User: The target is a DUF1801 domain-containing protein from Flavicella, possibly just one domain of it: MELNSLDAFYDKLQEPTKSCLLAIRQLLLSYDTDICELKKYGLPFFYYKKKAFCYLWKDKKSQEPYIGIHRGYLIEHPKLIKGTRTRIKIFPIHPEQDIDKDTLFEILDLAKLHYK

The starting design is a nanobody: QVQLQESGGGLVQPGGSLRLSCAASGSSISDYDVGWYRQPPGKQREWVATIFAEGDINYADSVKGRFAISRDNAKNTVYLQMNDLKPEDTAVYYCNAETPLGQSWGQGTQVTVSS

This is the structural model for those sequences.
Amino acid sequence: MELNSLDAFYDKLQEPTKSCLLAIRQLLLSYDTDICELKKYGLPFFYYKKKAFCYLWKDKKSQEPYIGIHRGYLIEHPKLIKGTRTRIKIFPIHPEQDIDKDTLFEILDLAKLHYK
Amino acid sequence: QVQLQESGGGLVQPGGSLRLSCAASGSSISDYDVGWYRQPPGKQREWVATIFAEGDINYADSVKGRFAISRDNAKNTVYLQMNDLKPEDTAVYYCNAETPLGQSWGQGTQVTVSS
């Protein structure tokens, strides 16, 4: 298991984003026991039933973090943003605010329906 | 960065078949989720089918049972087999490869279904 390469992603982040994304990491891992974390495209990816489920990244221009919903095109939710993306939708993260766990889990519940 | 090139479009009669190809270069297609999209005349681009890197496949309801997406990693190519074509399938068909880091589109291939 390559703990060092995933830990490096989180360790290089600056506060308040670092603490925020570490907290979201734990929420995602606690959401369902079948979720596991691995590195893909240099990013923390979360897999459900061996398939890409969501990931953590940031907008390159604004540097604002977000959760990417890998099969976002299959669900509708007012807090998901498509932008110019084709299949992925994002849930923006605001590190200066409390994590909206209820909305996050609501979105994950919708996304989970598209996995077997 | 992956570059995509579609081919295989053309004029076909209703009920006919075509196979579209999306040939990739610059990167392995197996690293990408690849989708087919189409833009009918005067309408917005719409999703048709996706093959995920893990091998899962999804189809839009309008093409289920008629279209089949597949991938050949040795040829670095994704295919869209289109059967039982209808006039409403007339569109420019595009393939798209998307990751969290960005996306690539092909230039498109015209499919015309006409009696």

How does it sit on the target?

Expert: All structures and binding effects here are computed, and none is measured. Numbering runs sequentially along each chain, not by an antibody scheme.

The nanobody's CDR2 meets target K51, H70, R71 and Y73 through aromatic packing and salt bridges. In CDR3, E98 hydrogen-bonds to the target's T86–I88 loop, which framework Y37 and W105 also touch. Binder P100 rests on a hydrophobic patch of target Y41, L43, F45, Y55 and I88. Each mutant is compared with the baseline, the best design up to that point.

User: Binder T99 lies against target Y41. What does T to V at position 99 do?

Expert: The modelled interaction gets weaker, so the baseline stays. Valine still touches Y41, but binder L101 loses its contact with that ring, which may or may not be the cause.

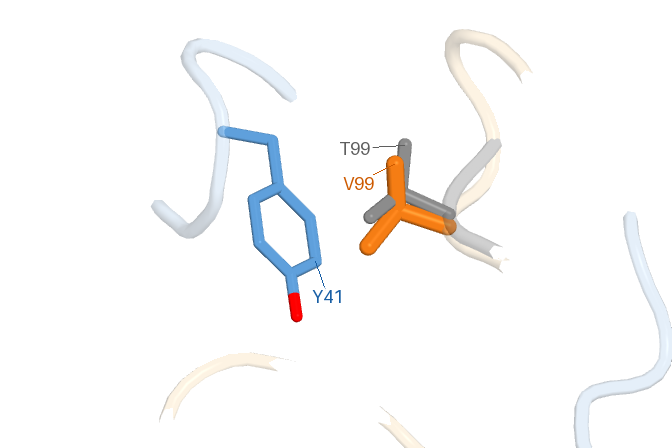
T to V at position 99 beside target Y41, with the old side chain gray, the new one orange and target residues blue. Only one of the repeated predictions is pictured each time, with dashes for its possible hydrogen bonds; the text follows the consensus of the predictions, so the two can differ.

User: What about D to Y at position 56, N to F at 96 and A to P at 97? D56 forms salt bridges with target K51 and R71, N96 hydrogen-bonds to T86 and R87, and A97 grazes R87.

Expert: Predicted binding falls sharply, and the mutant is dropped. Y56 leans on K51 without the salt bridges, while F96 and P97 make no stable contact. Removing polar partners from a basic surface probably hurts, though no single mutation can be blamed.

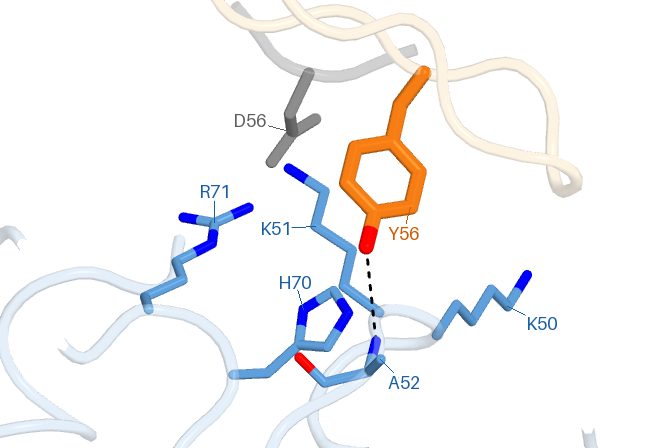
D to Y at position 56, with target K51, H70 and R71.

User: Suppose we make T to M at position 99, P to L at 100 and Q to T at 103. The old residues touch target Y41, the hydrophobic patch and the T84 backbone, respectively.

Expert: This is predicted to diminish binding greatly, so it is set aside. No reliable pose emerges, leaving no contacts to interpret. Proline's rigidity may help shape CDR3, but this mutant doesn't isolate it.

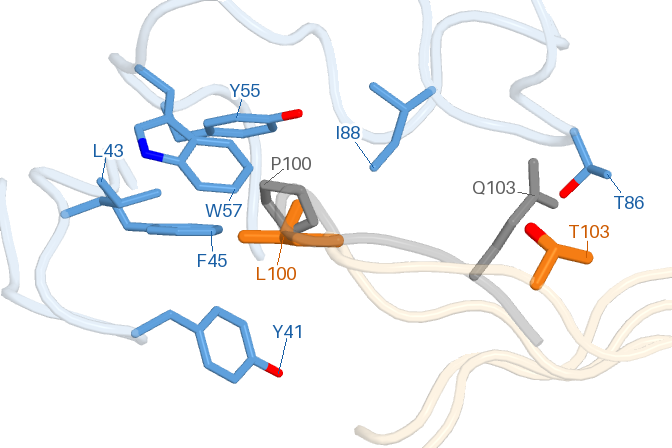
P to L at position 100 and Q to T at 103, with target Y41, F45, Y55 and T86.

User: F52 sits against target H70, R71 and Y73. How does F to Y at position 52 fare?

Expert: The modelled interaction gets stronger, and this becomes the baseline. Tyrosine keeps the packing on R71 and Y73 and hydrogen-bonds to Y73. The H70 contact goes, as does binder N58's bond to Y73. Pairing a ring with a hydroxyl probably suits this partly polar surface.

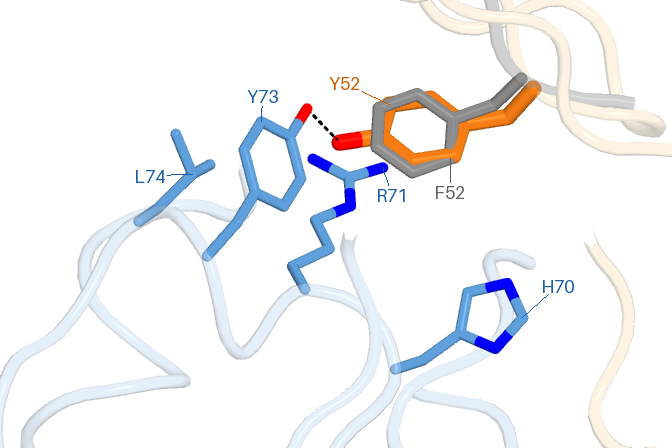
F to Y at position 52, with target H70, R71 and Y73.

User: Take Y to F at position 52, E to K at 54 and E to S at 98. Y52 bonds to target Y73, E54 touches K51 and the A52 backbone, and E98 bonds to the T86–I88 backbone. What happens?

Expert: The modelled interaction is far weaker, with no dependable pose, and the baseline holds. Plausibly, lysine is repelled by target K51 and serine is too short for the loop, but their effects can't be separated.

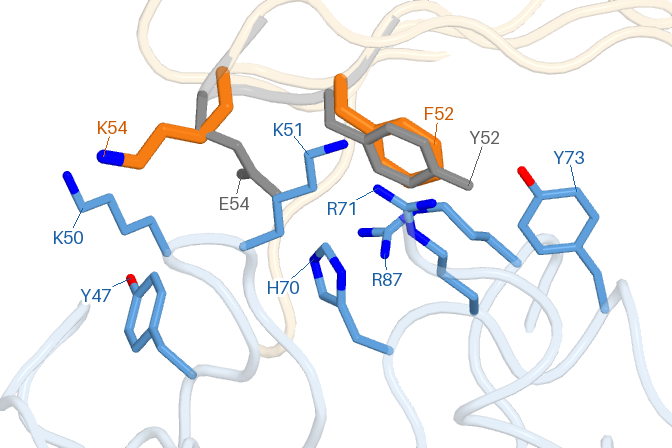
Y to F at position 52 and E to K at 54, with target K51, R71 and Y73.

User: And G to D at position 35, Y to D at 52 and E to L at 98? G35 only brushes target R87, Y52 rests on R71 and Y73, and E98 grips the loop backbone.

Expert: Binding is predicted to drop steeply, so none is kept. D35 gains a salt bridge with R87, but D52 touches only H70, and L98 scarcely meets the loop. New charge pairs apparently can't replace the lost ring and hydrogen bonds.

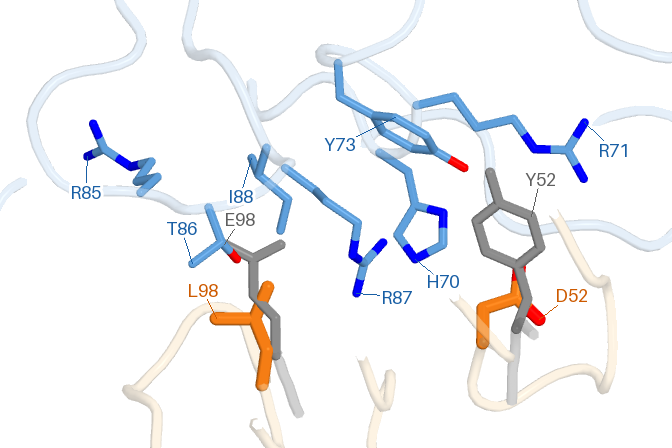
E to L at position 98 and Y to D at 52, with target H70, Y73, T86 and R87.

User: Consider Y to W at position 52, E to D at 98 and T to V at 99. These start on target R71 and Y73, the T86–I88 loop, and Y41, respectively.

Expert: The baseline stays, because the modelled interaction gets much weaker. W52 packs broadly without bonding to Y73, and V99 still touches Y41. D98 retains only a hydrogen bond to T86. Aspartate has the same charge as glutamate, so its shorter reach may be part of the problem.

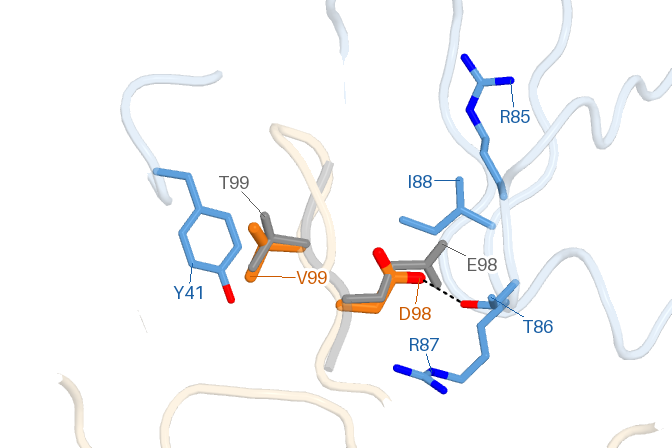
E to D at position 98 and T to V at 99, with target Y41, T86, R87 and I88.

User: What of Y to F at position 52, E to D at 54 and G to A at 102? Y52 bonds to target Y73, E54 touches K51 and bonds to the A52 backbone, and G102 has no stable contact.

Expert: Together they are predicted to diminish binding and are discarded. F52 and D54 still pack against the target, but both lose their hydrogen bonds, which is the likely cost. A102 makes no lasting contact either.

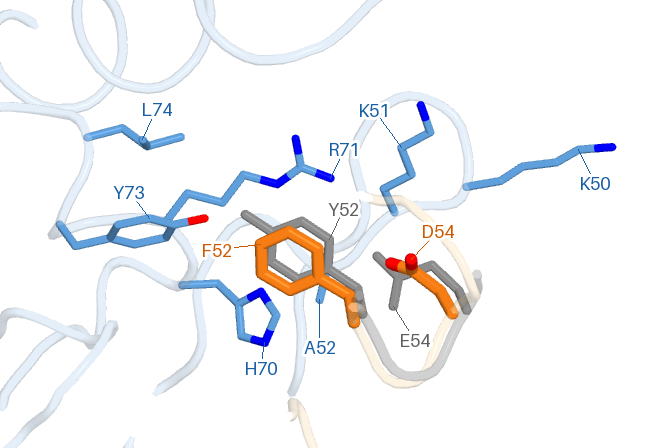
Y to F at position 52 and E to D at 54, with target K51, A52 and Y73.

User: Back at the threonine touching target Y41, what does T to W at position 99 give?

Expert: Predicted binding is about the same, and the baseline is unchanged. Tryptophan lies on Y41, while binder P100 loses target I88 and binder L101 loses Y41. The large ring may simply trade one contact for another.

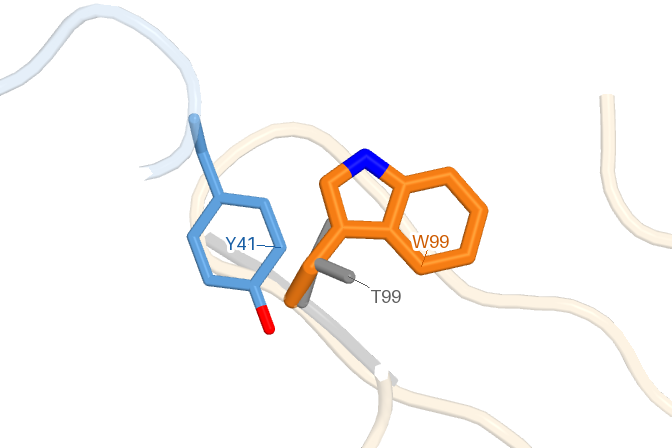
T to W at position 99, with target Y41.

User: E98 hydrogen-bonds along the target's T86–I88 backbone. What about E to R at position 98?

Expert: That is predicted to diminish binding severely, and glutamate stays. No trustworthy pose forms. Arginine's side chain donates hydrogen bonds where glutamate's accepts them, and it brings positive charge near target R85 and R87, so it probably mismatches the loop in both respects.

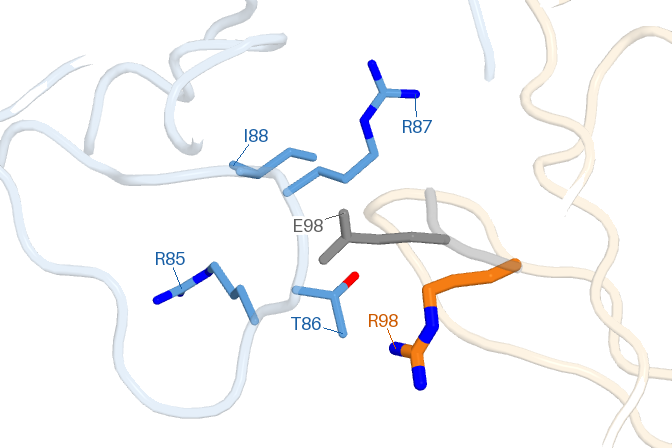
E to R at position 98, with target R85, T86, R87 and I88.

User: How about T to I at position 99, again replacing the threonine on target Y41?

Expert: The modelled interaction hardly changes, so the mutation isn't adopted. Isoleucine touches Y41, and binder L101 loses that contact. The same loss occurs with valine, so the contacts don't explain why the two fare differently.

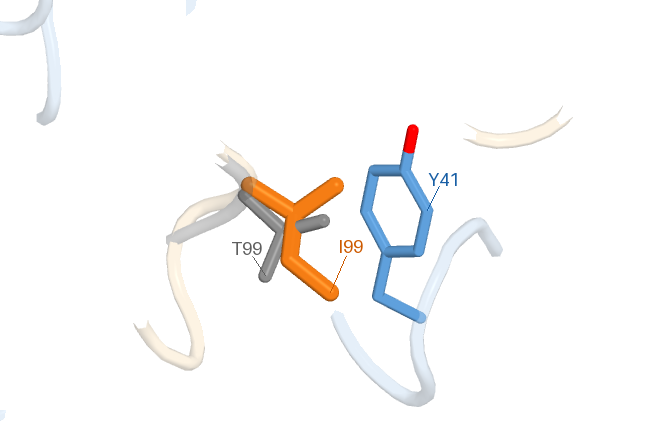
T to I at position 99, with target Y41.

User: Now Y to S at position 52, E to D at 98 and L to F at 101. Y52 packs against target R71 and Y73, E98 holds the loop, and L101 touches Y41 and W57.

Expert: A large loss of predicted binding rules this mutant out. S52 makes no stable contact, and D98 again keeps only its bond to T86. F101 adds target L43, but any benefit is probably swamped by those losses.

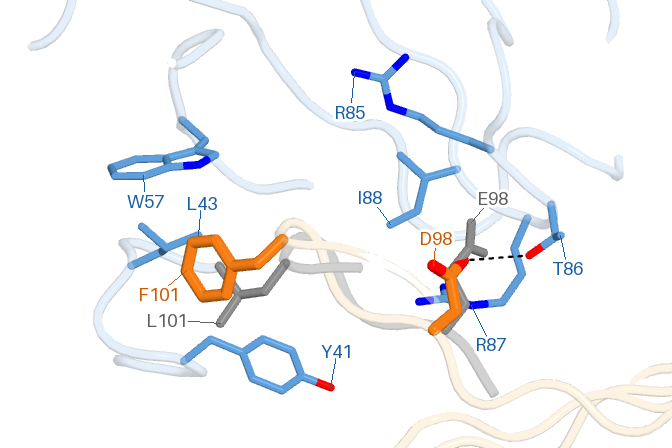
E to D at position 98 and L to F at 101, with target L43, W57, T86 and R87.

User: What follows from D to L at position 31, T to W at 99 and L to F at 101? D31 bonds to target Y41 through its backbone, T99 touches Y41, and L101 touches Y41 and W57.

Expert: The combination is predicted to boost binding, and all three enter the baseline. L31 keeps the backbone bond, which needs no particular side chain. W99 lies on Y41, and F101 spans Y41, L43 and W57, although binder P100 loses I88. Fuller coverage of the hydrophobic patch is a plausible reason. W99 alone is neutral, and the other mutations aren't isolated, so the credit belongs to the set.

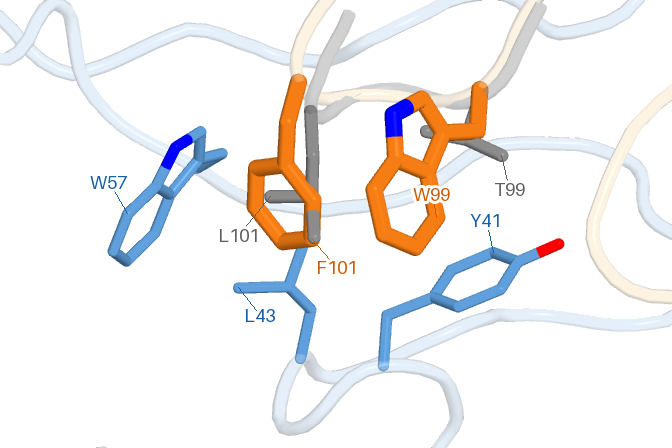
L to F at position 101 and T to W at 99, with target Y41, L43 and W57.

User: Y52 packs on target R71 and Y73 and bonds to Y73. What does Y to Q at position 52 do?

Expert: The modelled interaction gets far weaker, and tyrosine remains. Glutamine bonds to H70 instead, leaving R71 and Y73, while binder E54 shifts from target K51 and A52 to K40 and Y47. A polar group without a ring seems unable to hold CDR2 in place.

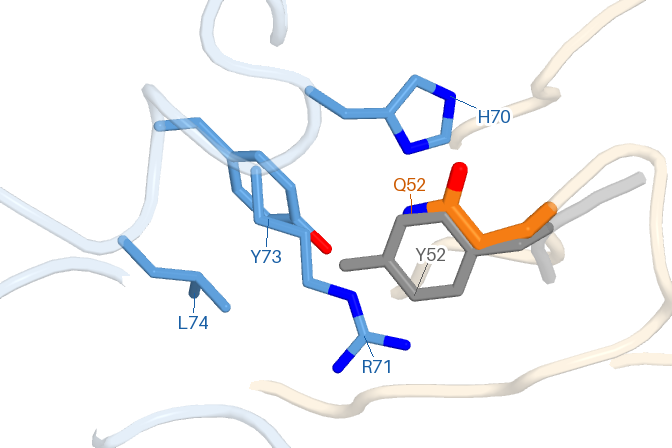
Y to Q at position 52, with target H70, R71 and Y73.

User: Q103 bonds to the backbone of target T84 and touches T86. And Q to A at position 103?

Expert: Predicted binding stays roughly level, so the baseline stands. Alanine loses the T84 bond and only skims T86, while binder Y37 gains packing on T86. The glutamine's contacts appear dispensable.

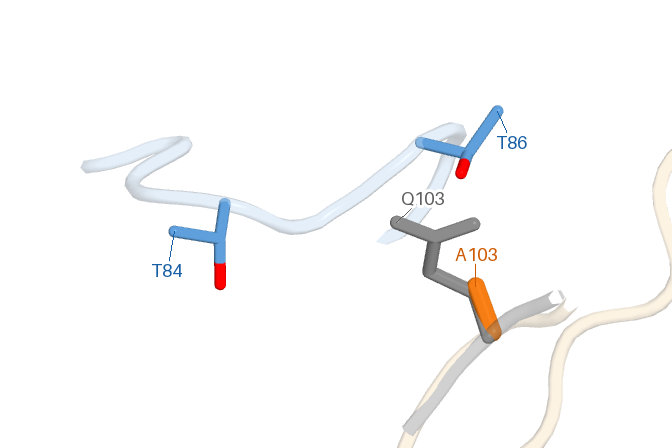
Q to A at position 103, with target T84 and T86.

User: P100 rests on target Y41, L43, F45 and Y55. What happens with P to W at position 100?

Expert: It is predicted to diminish binding, so proline is kept. Tryptophan reaches W57 and bonds to Y55 through its backbone, but leaves F45. Binder W99 and F101 both lose Y41, and F101 loses L43, suggesting that the bulky ring displaces its neighbours.

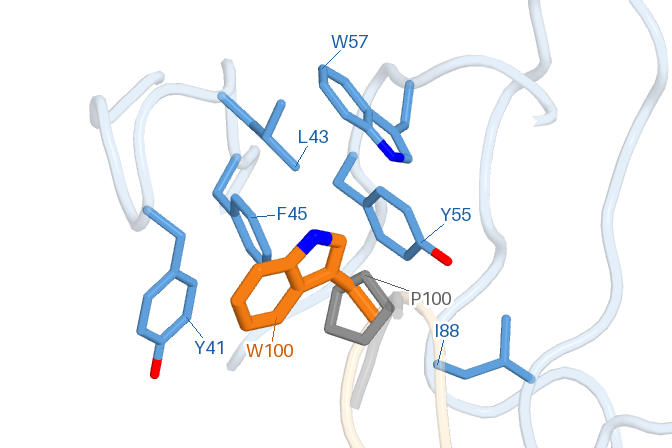
P to W at position 100, with target Y41, L43, F45, Y55 and W57.

User: What about Y to W at position 52 alone, replacing the tyrosine that packs on target R71 and bonds to Y73?

Expert: The modelled interaction gets weaker, and the baseline holds. Tryptophan touches H70, R71, Y73 and R87, but the bond to Y73 is gone, and binder W47 loses target L74. Wider packing apparently doesn't make up for tyrosine's fit and hydroxyl.

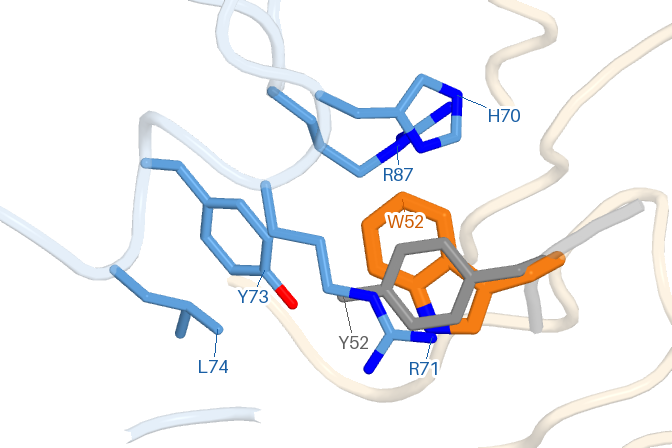
Y to W at position 52, with target H70, R71, Y73 and R87.

User: Which design is best overall?

Expert: It carries D to L at position 31, F to Y at 52, T to W at 99 and L to F at 101. It is predicted to bind far better than the start, with a confidently modelled interface.

Its sequence is: QVQLQESGGGLVQPGGSLRLSCAASGSSISLYDVGWYRQPPGKQREWVATIYAEGDINYADSVKGRFAISRDNAKNTVYLQMNDLKPEDTAVYYCNAEWPFGQSWGQGTQVTVSS

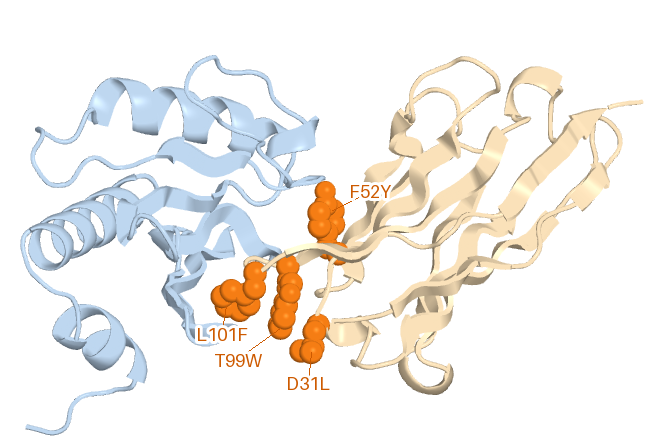
The whole final complex, with the target pale blue, the binder pale orange and the side chains that differ from the start as orange spheres.

User: What does this target want from a binder?

Expert: The predictions favor glutamate at binder position 98, long enough to hydrogen-bond along the target's T86–I88 backbone, supported by N96. At 52 they favor tyrosine, which both packs and bonds at target Y73. Nearby, acidic E54 and D56 complement target K51 and R71, though they are only changed in combinations.

On the hydrophobic patch around target Y41, L43 and W57, they favor a compact proline at binder position 100 flanked by W99 and F101, which gain as a set with L31. Position 103 tolerates alanine.

They disfavor reversing the charge at 98, and every mutant that shortens that side chain also fares poorly. Avoid losing the ring at 52, and avoid tryptophan at 52 or 100, where extra bulk makes new contacts at the expense of existing ones.